The target was a luciferase-like monooxygenase from Streptosporangium, possibly one domain of it: MAEVRIGYLLPTRDQVVRGDDDLSRLIEQARHAEALGFDSVWAGDSPLTRPRADPLLLLSAVAVADPRLTLGTAMLLPTLRHPILVAHQLATLDRLTGGRLIVGMGAGFPTAGTEAQFDAIGVPFRSRFSRLEESIEAMRRLWNGKDVSFTGRHFDFRGVTLAPAPTRPEGPPI

The binder was a 63-residue miniprotein, and its starting sequence was: DDFEFLDEKNYDKFEKILKKLRKLKIPGIVIIESSDDDISLDIYYDDNTTFTFKDFEDFLKKF

Computed backbone of the complex, before any changes:
Amino acid sequence: MAEVRIGYLLPTRDQVVRGDDDLSRLIEQARHAEALGFDSVWAGDSPLTRPRADPLLLLSAVAVADPRLTLGTAMLLPTLRHPILVAHQLATLDRLTGGRLIVGMGAGFPTAGTEAQFDAIGVPFRSRFSRLEESIEAMRRLWNGKDVSFTGRHFDFRGVTLAPAPTRPEGPPI
Amino acid sequence: DDFEFLDEKNYDKFEKILKKLRKLKIPGIVIIESSDDDISLDIYYDDNTTFTFKDFEDFLKKF
Repeated sequence: MAEVRIGYLLPTRDQVVRGDDDLSRLIEQARHAEALGFDSVWAGDSPLTRPRADPLLLLSAVAVADPRLTLGTAMLLPTLRHPILVAHQLATLDRLTGGRLIVGMGAGFPTAGTEAQFDAIGVPFRSRFSRLEESIEAMRRLWNGKDVSFTGRHFDFRGVTLAPAPTRPEGPPI
Repeated sequence: DDFEFLDEKNYDKFEKILKKLRKLKIPGIVIIESSDDDISLDIYYDDNTTFTFKDFEDFLKKF
């Protein structure tokens, strides 16, 4: 039986609540977590309600500052972004980490704040689950192919090639 | 400033938590969130089941 893996959730929301604009403190938190023996660090996603630093950008800085930690999102809301852009960002981050990325994805909790986020970006909240499923399918095709076309209920695009490719043809673990 | 959730001042507290967690052999990932008042744990088992505990004391009662 494998040993338990212990992660530390970076306090991105608490930093904003405290009015602390110095994001380098979050990088210091990751270094403290490694020094204590945490196996991984994680960042949450909520750009518009209970807002916090973007998880992918923050984890990119952590990846450079700490070459040993496993990095993850807990949880990324990919439906707040176009799947081409998310797939591109995740492949880039996966390469920056050398394959140390784990992507926790969610559709969003059914709260008024989450609905407001979807409203602000013009995405119907009711479709969040079908959009999430379709987004994952599109991203997996984009990671594992060239000149990718996709026609679905929510997304329709033609002839997309992403670079860099992820470290694995199936992309980072989800 | 004492608002850093991990620093040298509280390493002893977190070291004790980590030692207890490593003894439990949980098959998955335990993500720890620290706040001013408490810690919470999200457990993501390898079989994709999840649990959340709002404080460490409640977690210890289950394990």

The site lay at the beginning of the target chain. Its centre was a strand running from Arg5 to Leu9, with an edge free to pair with another strand. To one side came a helix carrying Asp14, Val17 and Arg18, then another with Gln29, His32, Ala33 and Leu36, which led into a loop at Gly37 and Phe38. Trp42 sat on a neighbouring strand. Much of this surface was hydrophobic, with charge at Arg5, Asp14, Arg18 and Asp39.

The binder met it in three ways. Its first strand, Gly28 to Glu33, paired backbone to backbone with the target's Arg5, Gly7 and Leu9. Its first helix laid Tyr11, Phe14, Leu18 and Leu21 over His32, Leu36, Phe38 and Ile6. Its opening loop placed Phe3 and Phe5 near Arg18, with Leu6 beside Tyr8 and His32. Everything that follows, structures and rankings alike, was calculated on a computer; none of it was tested at the bench.

We started with F5Q + L21F + D36E, a design expected to be a weaker binder than the starting one. Phe5, in the opening loop, had rested against the target's Pro11, Asp14 and Arg18. Leu21, on the helix, had covered Ile6, while Asp36 had no steady partner. The model did not settle on a reliable placement for this design, so its new contacts could not be read. One plausible problem was polar Gln5 replacing a hydrophobic ring beside Pro11, but the three substitutions were never separated.

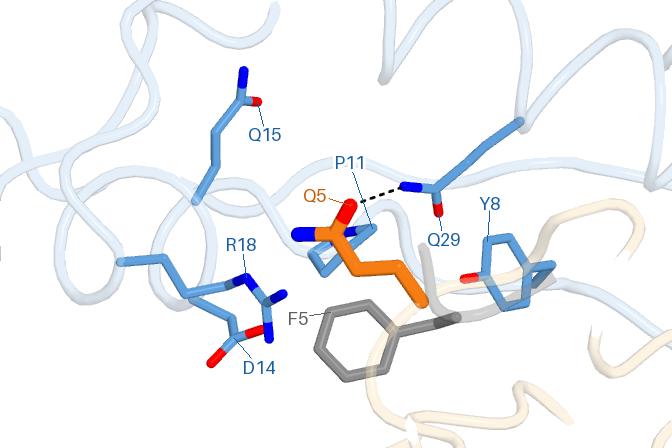
Binder substitution F5Q, with the old side chain in gray, the new one in orange and target residues including Pro11, Asp14 and Arg18 in blue. Each close-up shows one of several predicted models, with close polar atoms joined by dashes; the discussion ignores those that don't recur across predictions.

Next came I29L, on the binder's first strand, and computed binding went down. Ile29 had lain against the target's Arg5 and Trp42, and Leu29 still touched both. The change showed up nearby: Asp46 of the binder lost its salt bridge with Arg5. Losing that pairing of opposite charges may have cost more than the leucine returned.

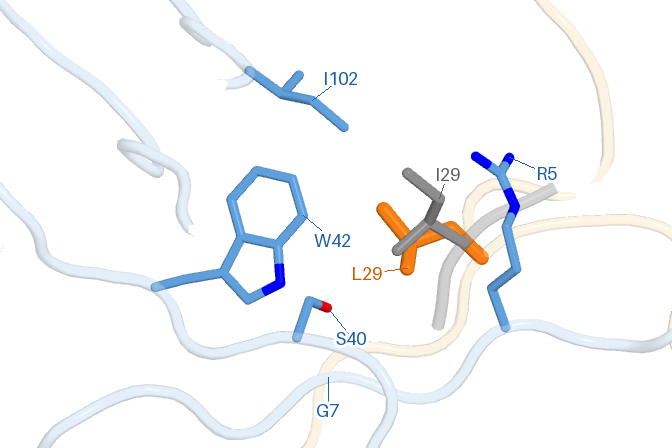
Binder substitution I29L beside the target's Arg5 and Trp42.

The working design was still the starting one when we took up L18V + K25P + D46M. This design ranked lower. Leu18 had filled a hydrophobic patch formed by Ile6, Leu36 and Phe38, Lys25 had touched Met1, and Asp46 had paired with Arg5. No trustworthy arrangement emerged for the variant. Methionine carries no charge to offer Arg5, which may have contributed, though any of the three could have been responsible.

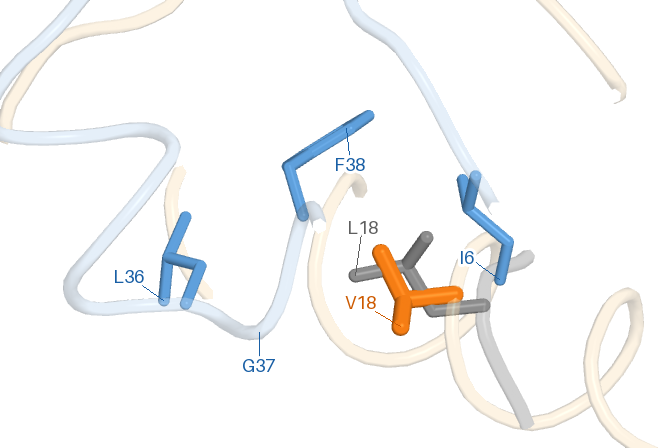
Binder substitution L18V, shown with the target's Ile6, Leu36 and Phe38.

L18I + K25V returned to two of those positions, and its predicted binding was essentially unchanged, so it was not carried forward. Ile18 kept Leu36 and Phe38 but let go of Ile6. Val25 made only a faint contact with Ala2, where Lys25 had touched Met1. Isoleucine is as hydrophobic as leucine, which probably helped it hold most of the patch.

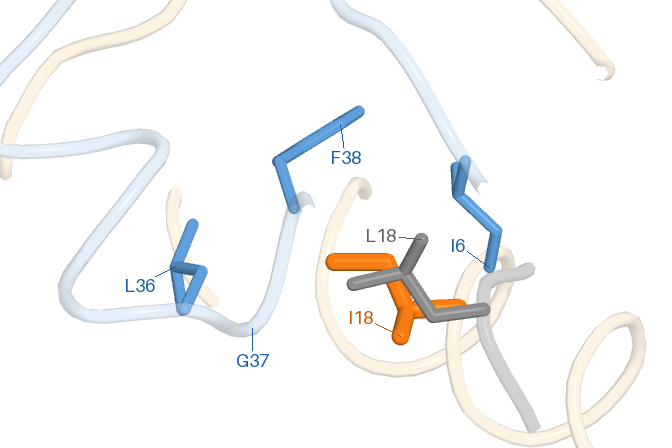
Binder substitution L18I, shown with the target's Ile6, Leu36 and Phe38.

With L6V + V30N, the design was predicted to diminish binding. Leu6 had reached into a pocket of Tyr8, His32, Ala33 and Leu36, and its backbone had bonded to Gln29. The smaller Val6 lost Leu36, and its backbone bonded to Tyr8 instead. On the strand, Asn30 kept the backbone pairing with Arg5 and Gly7, and its side chain added a hydrogen bond to the backbone of Arg5. That extra bond evidently did not make up the difference; the lost bulk at position 6 was one possible reason.

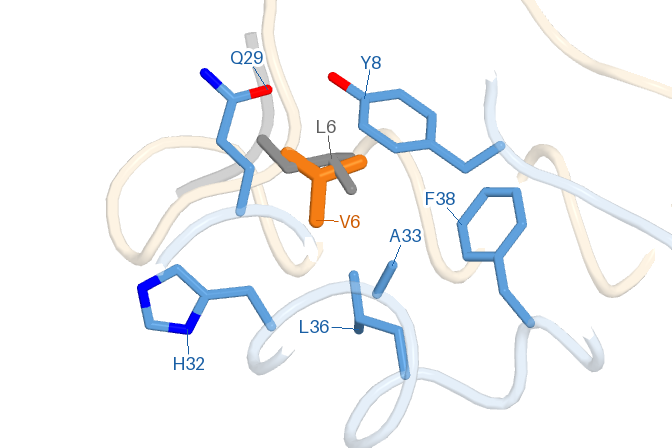
Binder substitution L6V in the pocket that includes the target's Tyr8, His32 and Leu36.

R22F + I31V + E33M followed, and computed binding went down sharply. Arg22, on the helix, had done several jobs: it lay along Ile6, bonded to the backbone of Gly37 and formed a salt bridge with Asp39. Ile31 had covered Leu9 and Trp42, and Glu33 had also leaned on Leu9. The pose was too uncertain to show what replaced all this. Phenylalanine could not supply Arg22's positive charge, a likely part of the loss, but the blame stayed shared.

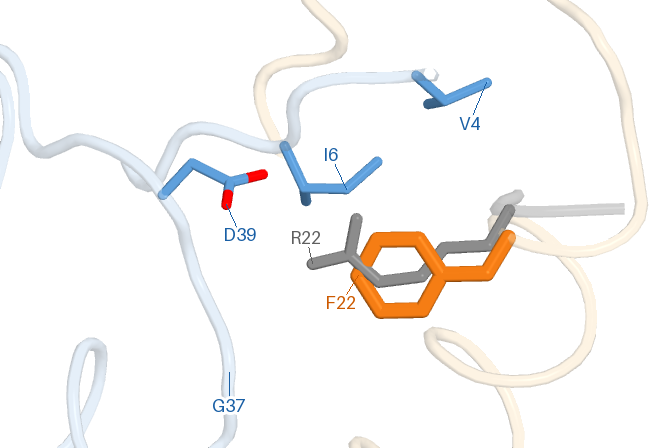
Binder substitution R22F near the target's Ile6, Gly37 and Asp39.

Then came E15D + I31M, which was expected to be a stronger binder and became the working design. On the strand, Met31 held Leu9 and Trp42 and added Gly7. On the helix, the shorter Asp15 only grazed Leu36, where Glu15 had rested more firmly. Some contacts were lost as well, including Gly28's backbone bond with Arg5. The longer, flexible methionine may have suited this hydrophobic stretch, though the pair was not tested apart.

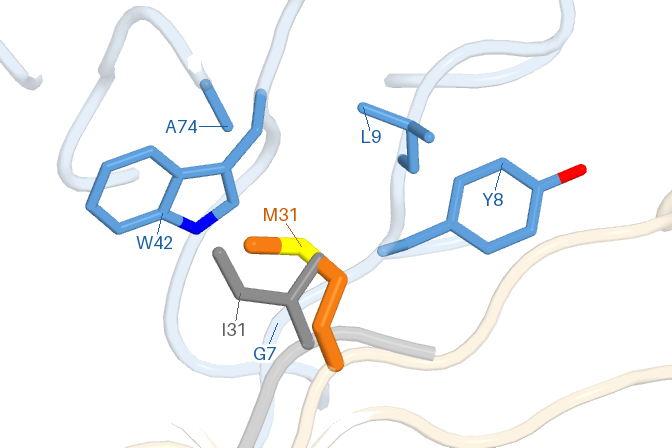
Binder substitution I31M, shown with the target's Gly7, Leu9 and Trp42.

On that new background we repeated I29L, and the design ranked lower. Leu29 touched Arg5 and Trp42 as before and now reached Ile6 too. Yet the salt bridge between the binder's Asp46 and the target's Arg5 disappeared again, just as it had the first time. That repeated loss remained the most reasonable suspect.

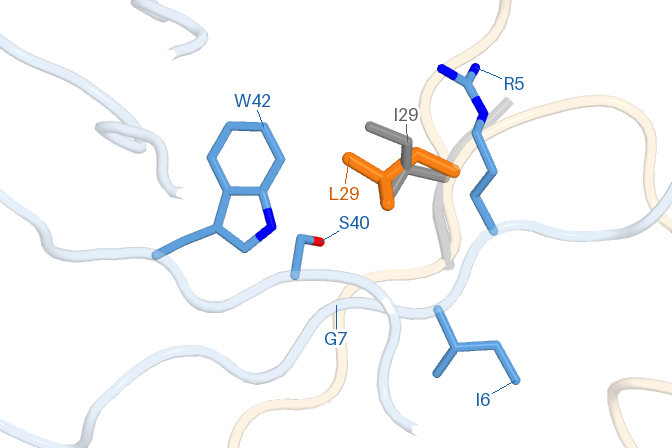
Binder substitution I29L on the updated design, near the target's Arg5, Ile6 and Trp42.

F3V + L21Q + E33I was predicted to diminish binding by a wide margin. Phe3 had lain against Asp14 and Arg18, Leu21 against Ile6, and Glu33 against Leu9. The new interface could not be modelled with confidence. Polar Gln21 was a poor match for hydrophobic Ile6, which may have hurt, but all three positions had changed at once.

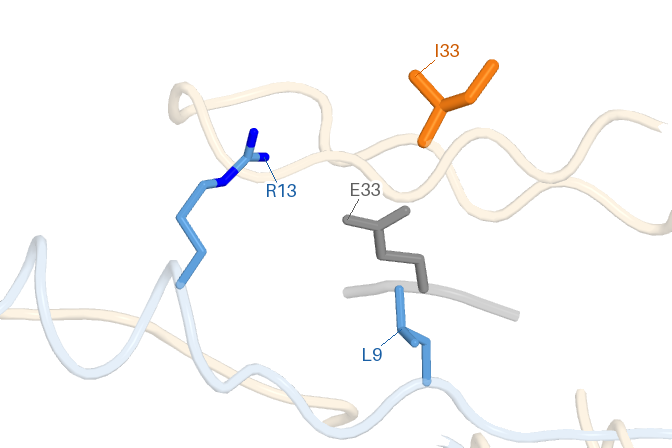
Binder substitution E33I, laid onto the earlier design's pose, near the target's Leu9 and Arg13.

I32V, alone on the central strand, left computed binding about level, and the working design stayed as it was. Val32 kept the backbone bonds with Gly7 and Leu9 and the contact with Phe38, while giving up Ile6. With the strand pairing intact, trimming a little hydrophobic bulk seemed to be tolerated.

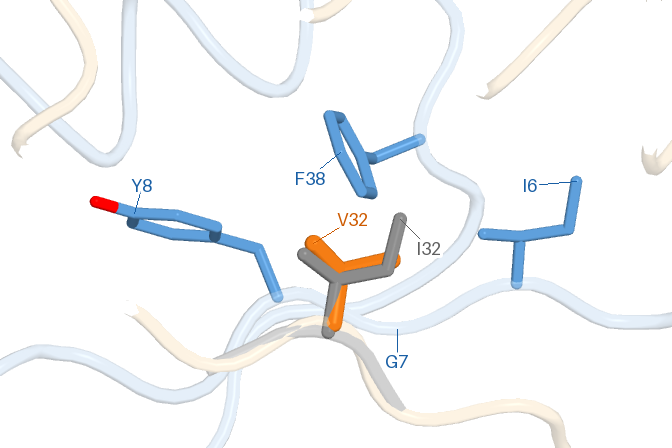
Binder substitution I32V beside the target's Ile6, Gly7 and Phe38.

F5L + I26V was expected to be a weaker binder. Leu5 held on to Pro11 but lost Asp14 and Arg18, both of which Phe5 had reached. Val26 still covered Val4, as Ile26 had. The contacts therefore pointed towards position 5, where leucine lacked the broad aromatic ring, although the design could not prove it.

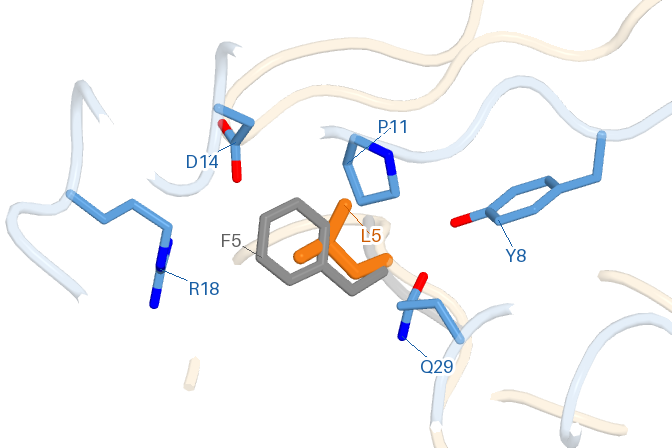
Binder substitution F5L near the target's Pro11, Asp14 and Arg18.

L21I, a single substitution on the helix, was predicted to boost binding, and it joined the working design. Ile21 covered Ile6 just as Leu21 had. Around it, Arg22 gained Val4, Phe14 regained Leu36, and Gly28 recovered its backbone bond with Arg5. The hydrophobic match was preserved, and a slightly better fit of the neighbours may explain the rise.

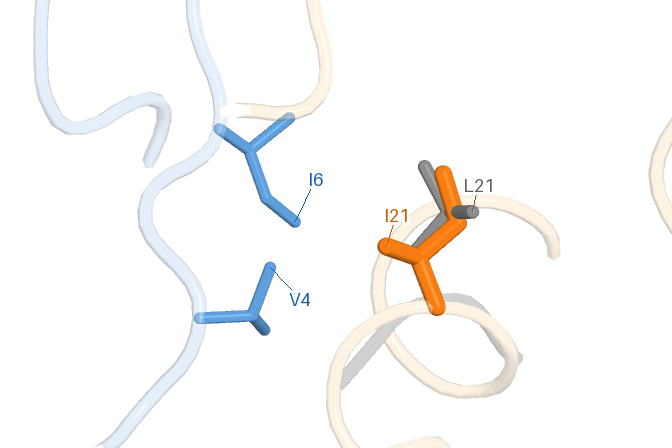
Binder substitution L21I beside the target's Val4 and Ile6.

P27K + I43Y ranked lower. Neither original residue had a steady contact with the target. Lys27 picked up Met1, while Tyr43 still touched nothing. Elsewhere Tyr11 lost Ala35, Arg22 lost Val4 and Ile29 lost Arg5. A new contact at the rim did not offset those losses, and the contacts did not show which substitution caused them.

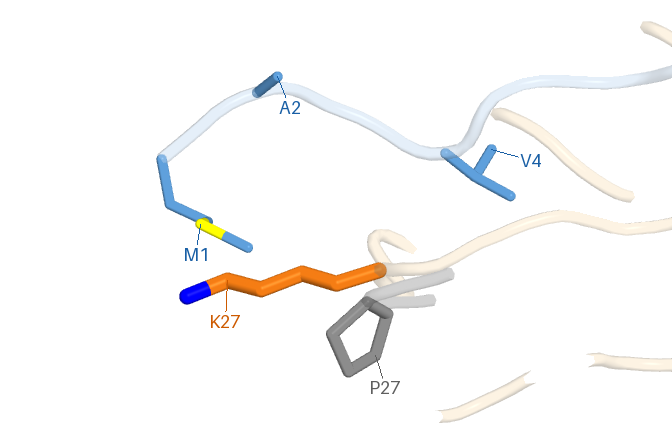
Binder substitution P27K near the target's Met1, Ala2 and Val4.

With E8D, at the start of the helix, computed binding went down. Both the old glutamate and the new aspartate only brushed His32. The backbone bond from Leu6 to Gln29 was lost, as was Tyr11's contact with Ala35. Aspartate has the same charge on a shorter side chain, so length may have mattered, but the contacts explained little.

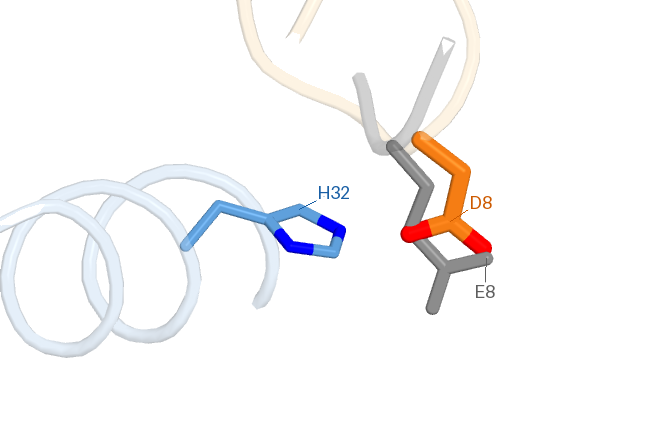
Binder substitution E8D near the target's His32.

D1Y + I26L was expected to be a far weaker binder. Asp1 had made no steady contact, and Ile26 had covered Val4. The variant's pose was not dependable, so we could not say how Tyr1 or Leu26 sat, or which of them did the damage. Leucine is as hydrophobic as isoleucine, and simple chemistry did not account for so large a drop.

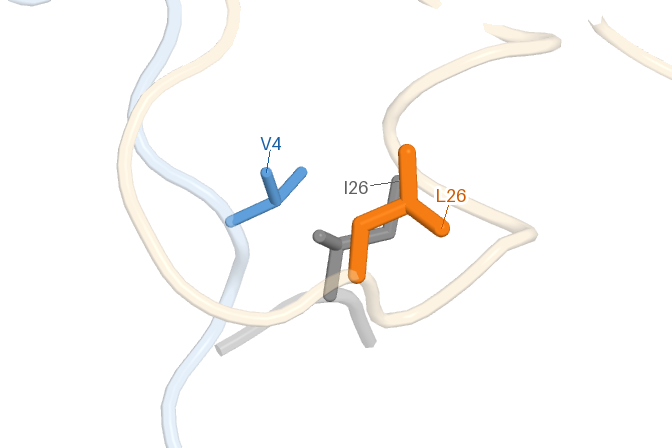
Binder substitution I26L beside the target's Val4.

F3W + L18A + I29L was predicted to boost binding, and all three substitutions entered the working design. Trp3 touched Asp14 and Arg18 and extended to Val17. Ala18 was pared back to Phe38 alone, giving up Ile6 and Leu36. Leu29 held Arg5, Ile6 and Trp42, and this time the salt bridge from Asp46 to Arg5 survived. The backbone of Leu6 now bonded to Tyr8 and His32 rather than Gln29. Tryptophan's larger aromatic surface was an attractive explanation, but the gain belonged to the trio.

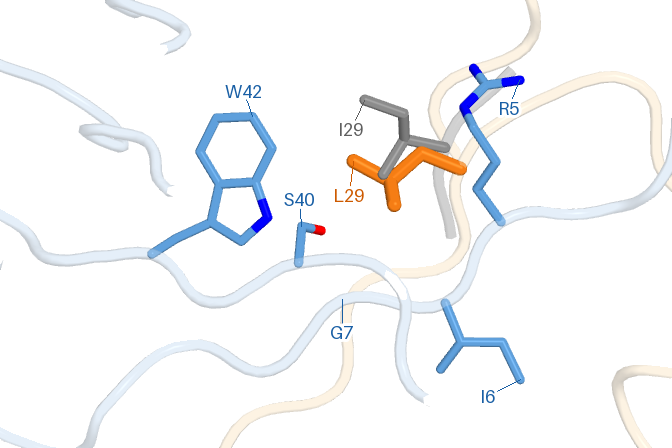
Binder substitution I29L, made together with F3W and L18A, near the target's Arg5, Ile6 and Trp42.

F5D + Y45K + F63Y ranked far lower. Asp5 formed a salt bridge with Arg18 and a hydrogen bond with Gln29, but it gave up Pro11 and Asp14. Neither Lys45 nor Tyr63 touched the target, and nor had the residues they replaced. A small charged group probably could not replace the hydrophobic cover that Phe5 gave Pro11.

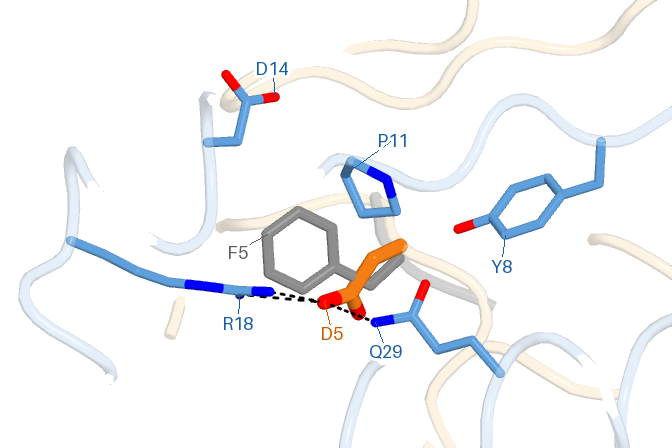
Binder substitution F5D, made with Y45K and F63Y, near the target's Pro11, Arg18 and Gln29.

F5D + F56L kept the aspartate but changed its companion, and computed binding again went down by a large margin. Asp5 made the same salt bridge and hydrogen bond and lost the same neighbours. Position 56, on the second helix, had no steady contact before or after. Since F5D was the substitution common to both designs, it became the stronger suspect, though it was never tried alone.

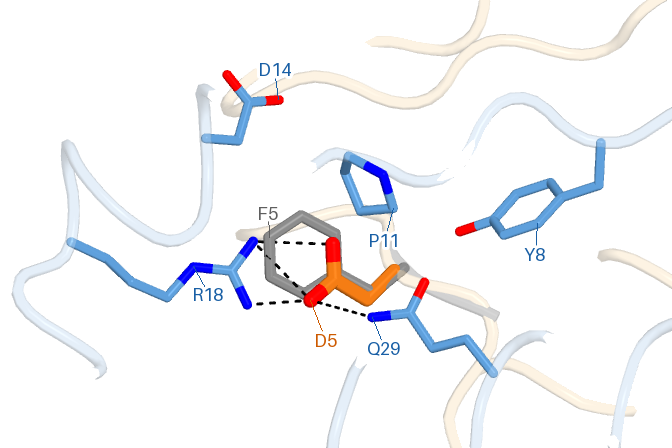
Binder substitution F5D, made with F56L, near the target's Pro11, Arg18 and Gln29.

D7T + P27K + I32V was expected to be a much weaker binder. Thr7 only skimmed His32, as Asp7 had, and Lys27 found no steady partner. Val32 kept its backbone bonds and Phe38. The one listed loss was Leu6's backbone bond to His32. I32V had been nearly neutral by itself on an earlier background, so the others, or the combination, were more likely responsible. Removing Asp7's negative charge near His32 may have played a part, but the contacts did not settle it.

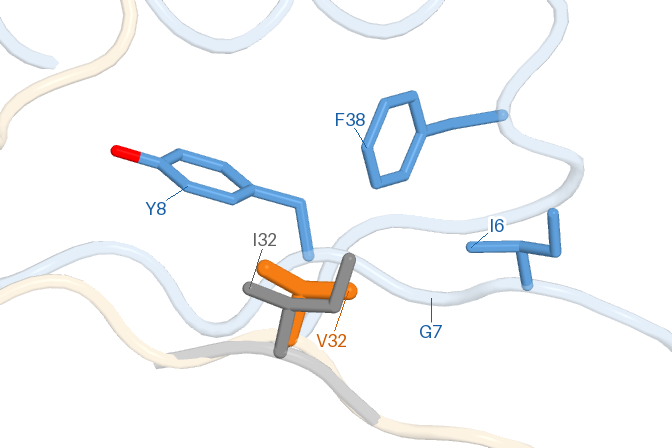
Binder substitution I32V, made with D7T and P27K, near the target's Gly7, Tyr8 and Phe38.

The overall best was therefore the design that took in F3W + L18A + I29L on top of E15D, I31M and L21I. It ranked far above the starting design, with a confidently predicted interface: DDWEFLDEKNYDKFDKIAKKIRKLKIPGLVMIESSDDDISLDIYYDDNTTFTFKDFEDFLKKF

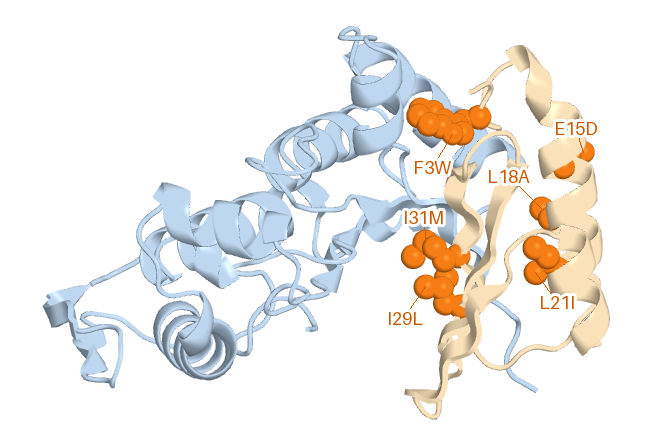
The whole final complex, with the target in pale blue, the binder in pale orange and the side chains that differ from the start as orange spheres.

What, then, did this target want from a binder? First, the predictions favored a strand along its free edge. The backbone of binder residues 28, 30 and 32 paired with Arg5, Gly7 and Leu9, and position 32 accepted valine in place of isoleucine when that was the only change.

Around that strand, the predictions favored hydrophobic side chains. Position 21 needed one to cover Ile6, and isoleucine ranked above leucine there. Position 31 did well with methionine against Gly7, Leu9 and Trp42, though that gain was shared with E15D. Position 26 covered Val4; isoleucine stayed in the best design, and its replacements appeared only in lower-ranked combinations.

The opening loop favored large aromatics. Phe5 was the safest choice beside Pro11 and Arg18: glutamine, leucine and aspartate all came in designs that ranked lower, most sharply with aspartate. Trp3 arrived with a gain, but in company. Leu6 filled the pocket by Tyr8 and His32, and the one design with a smaller residue there fell.

Charge was best placed with precision. Arg22 served the backbone of Leu36 and Gly37, and Asp46 answered Arg5; designs that replaced either ranked lower, always alongside other substitutions. Near His32, even shortening Glu8 was predicted to cost binding.

Some lessons depended on context. Leu29 lowered the ranking when introduced alone, yet belonged to the best design beside Trp3 and Ala18. Position 18 tolerated isoleucine, and alanine in that same trio, so filling its patch completely did not appear essential. The predictions favored avoiding polar or charged replacements where the target offered Pro11 or Ile6, and keeping Asp46 within reach of Arg5.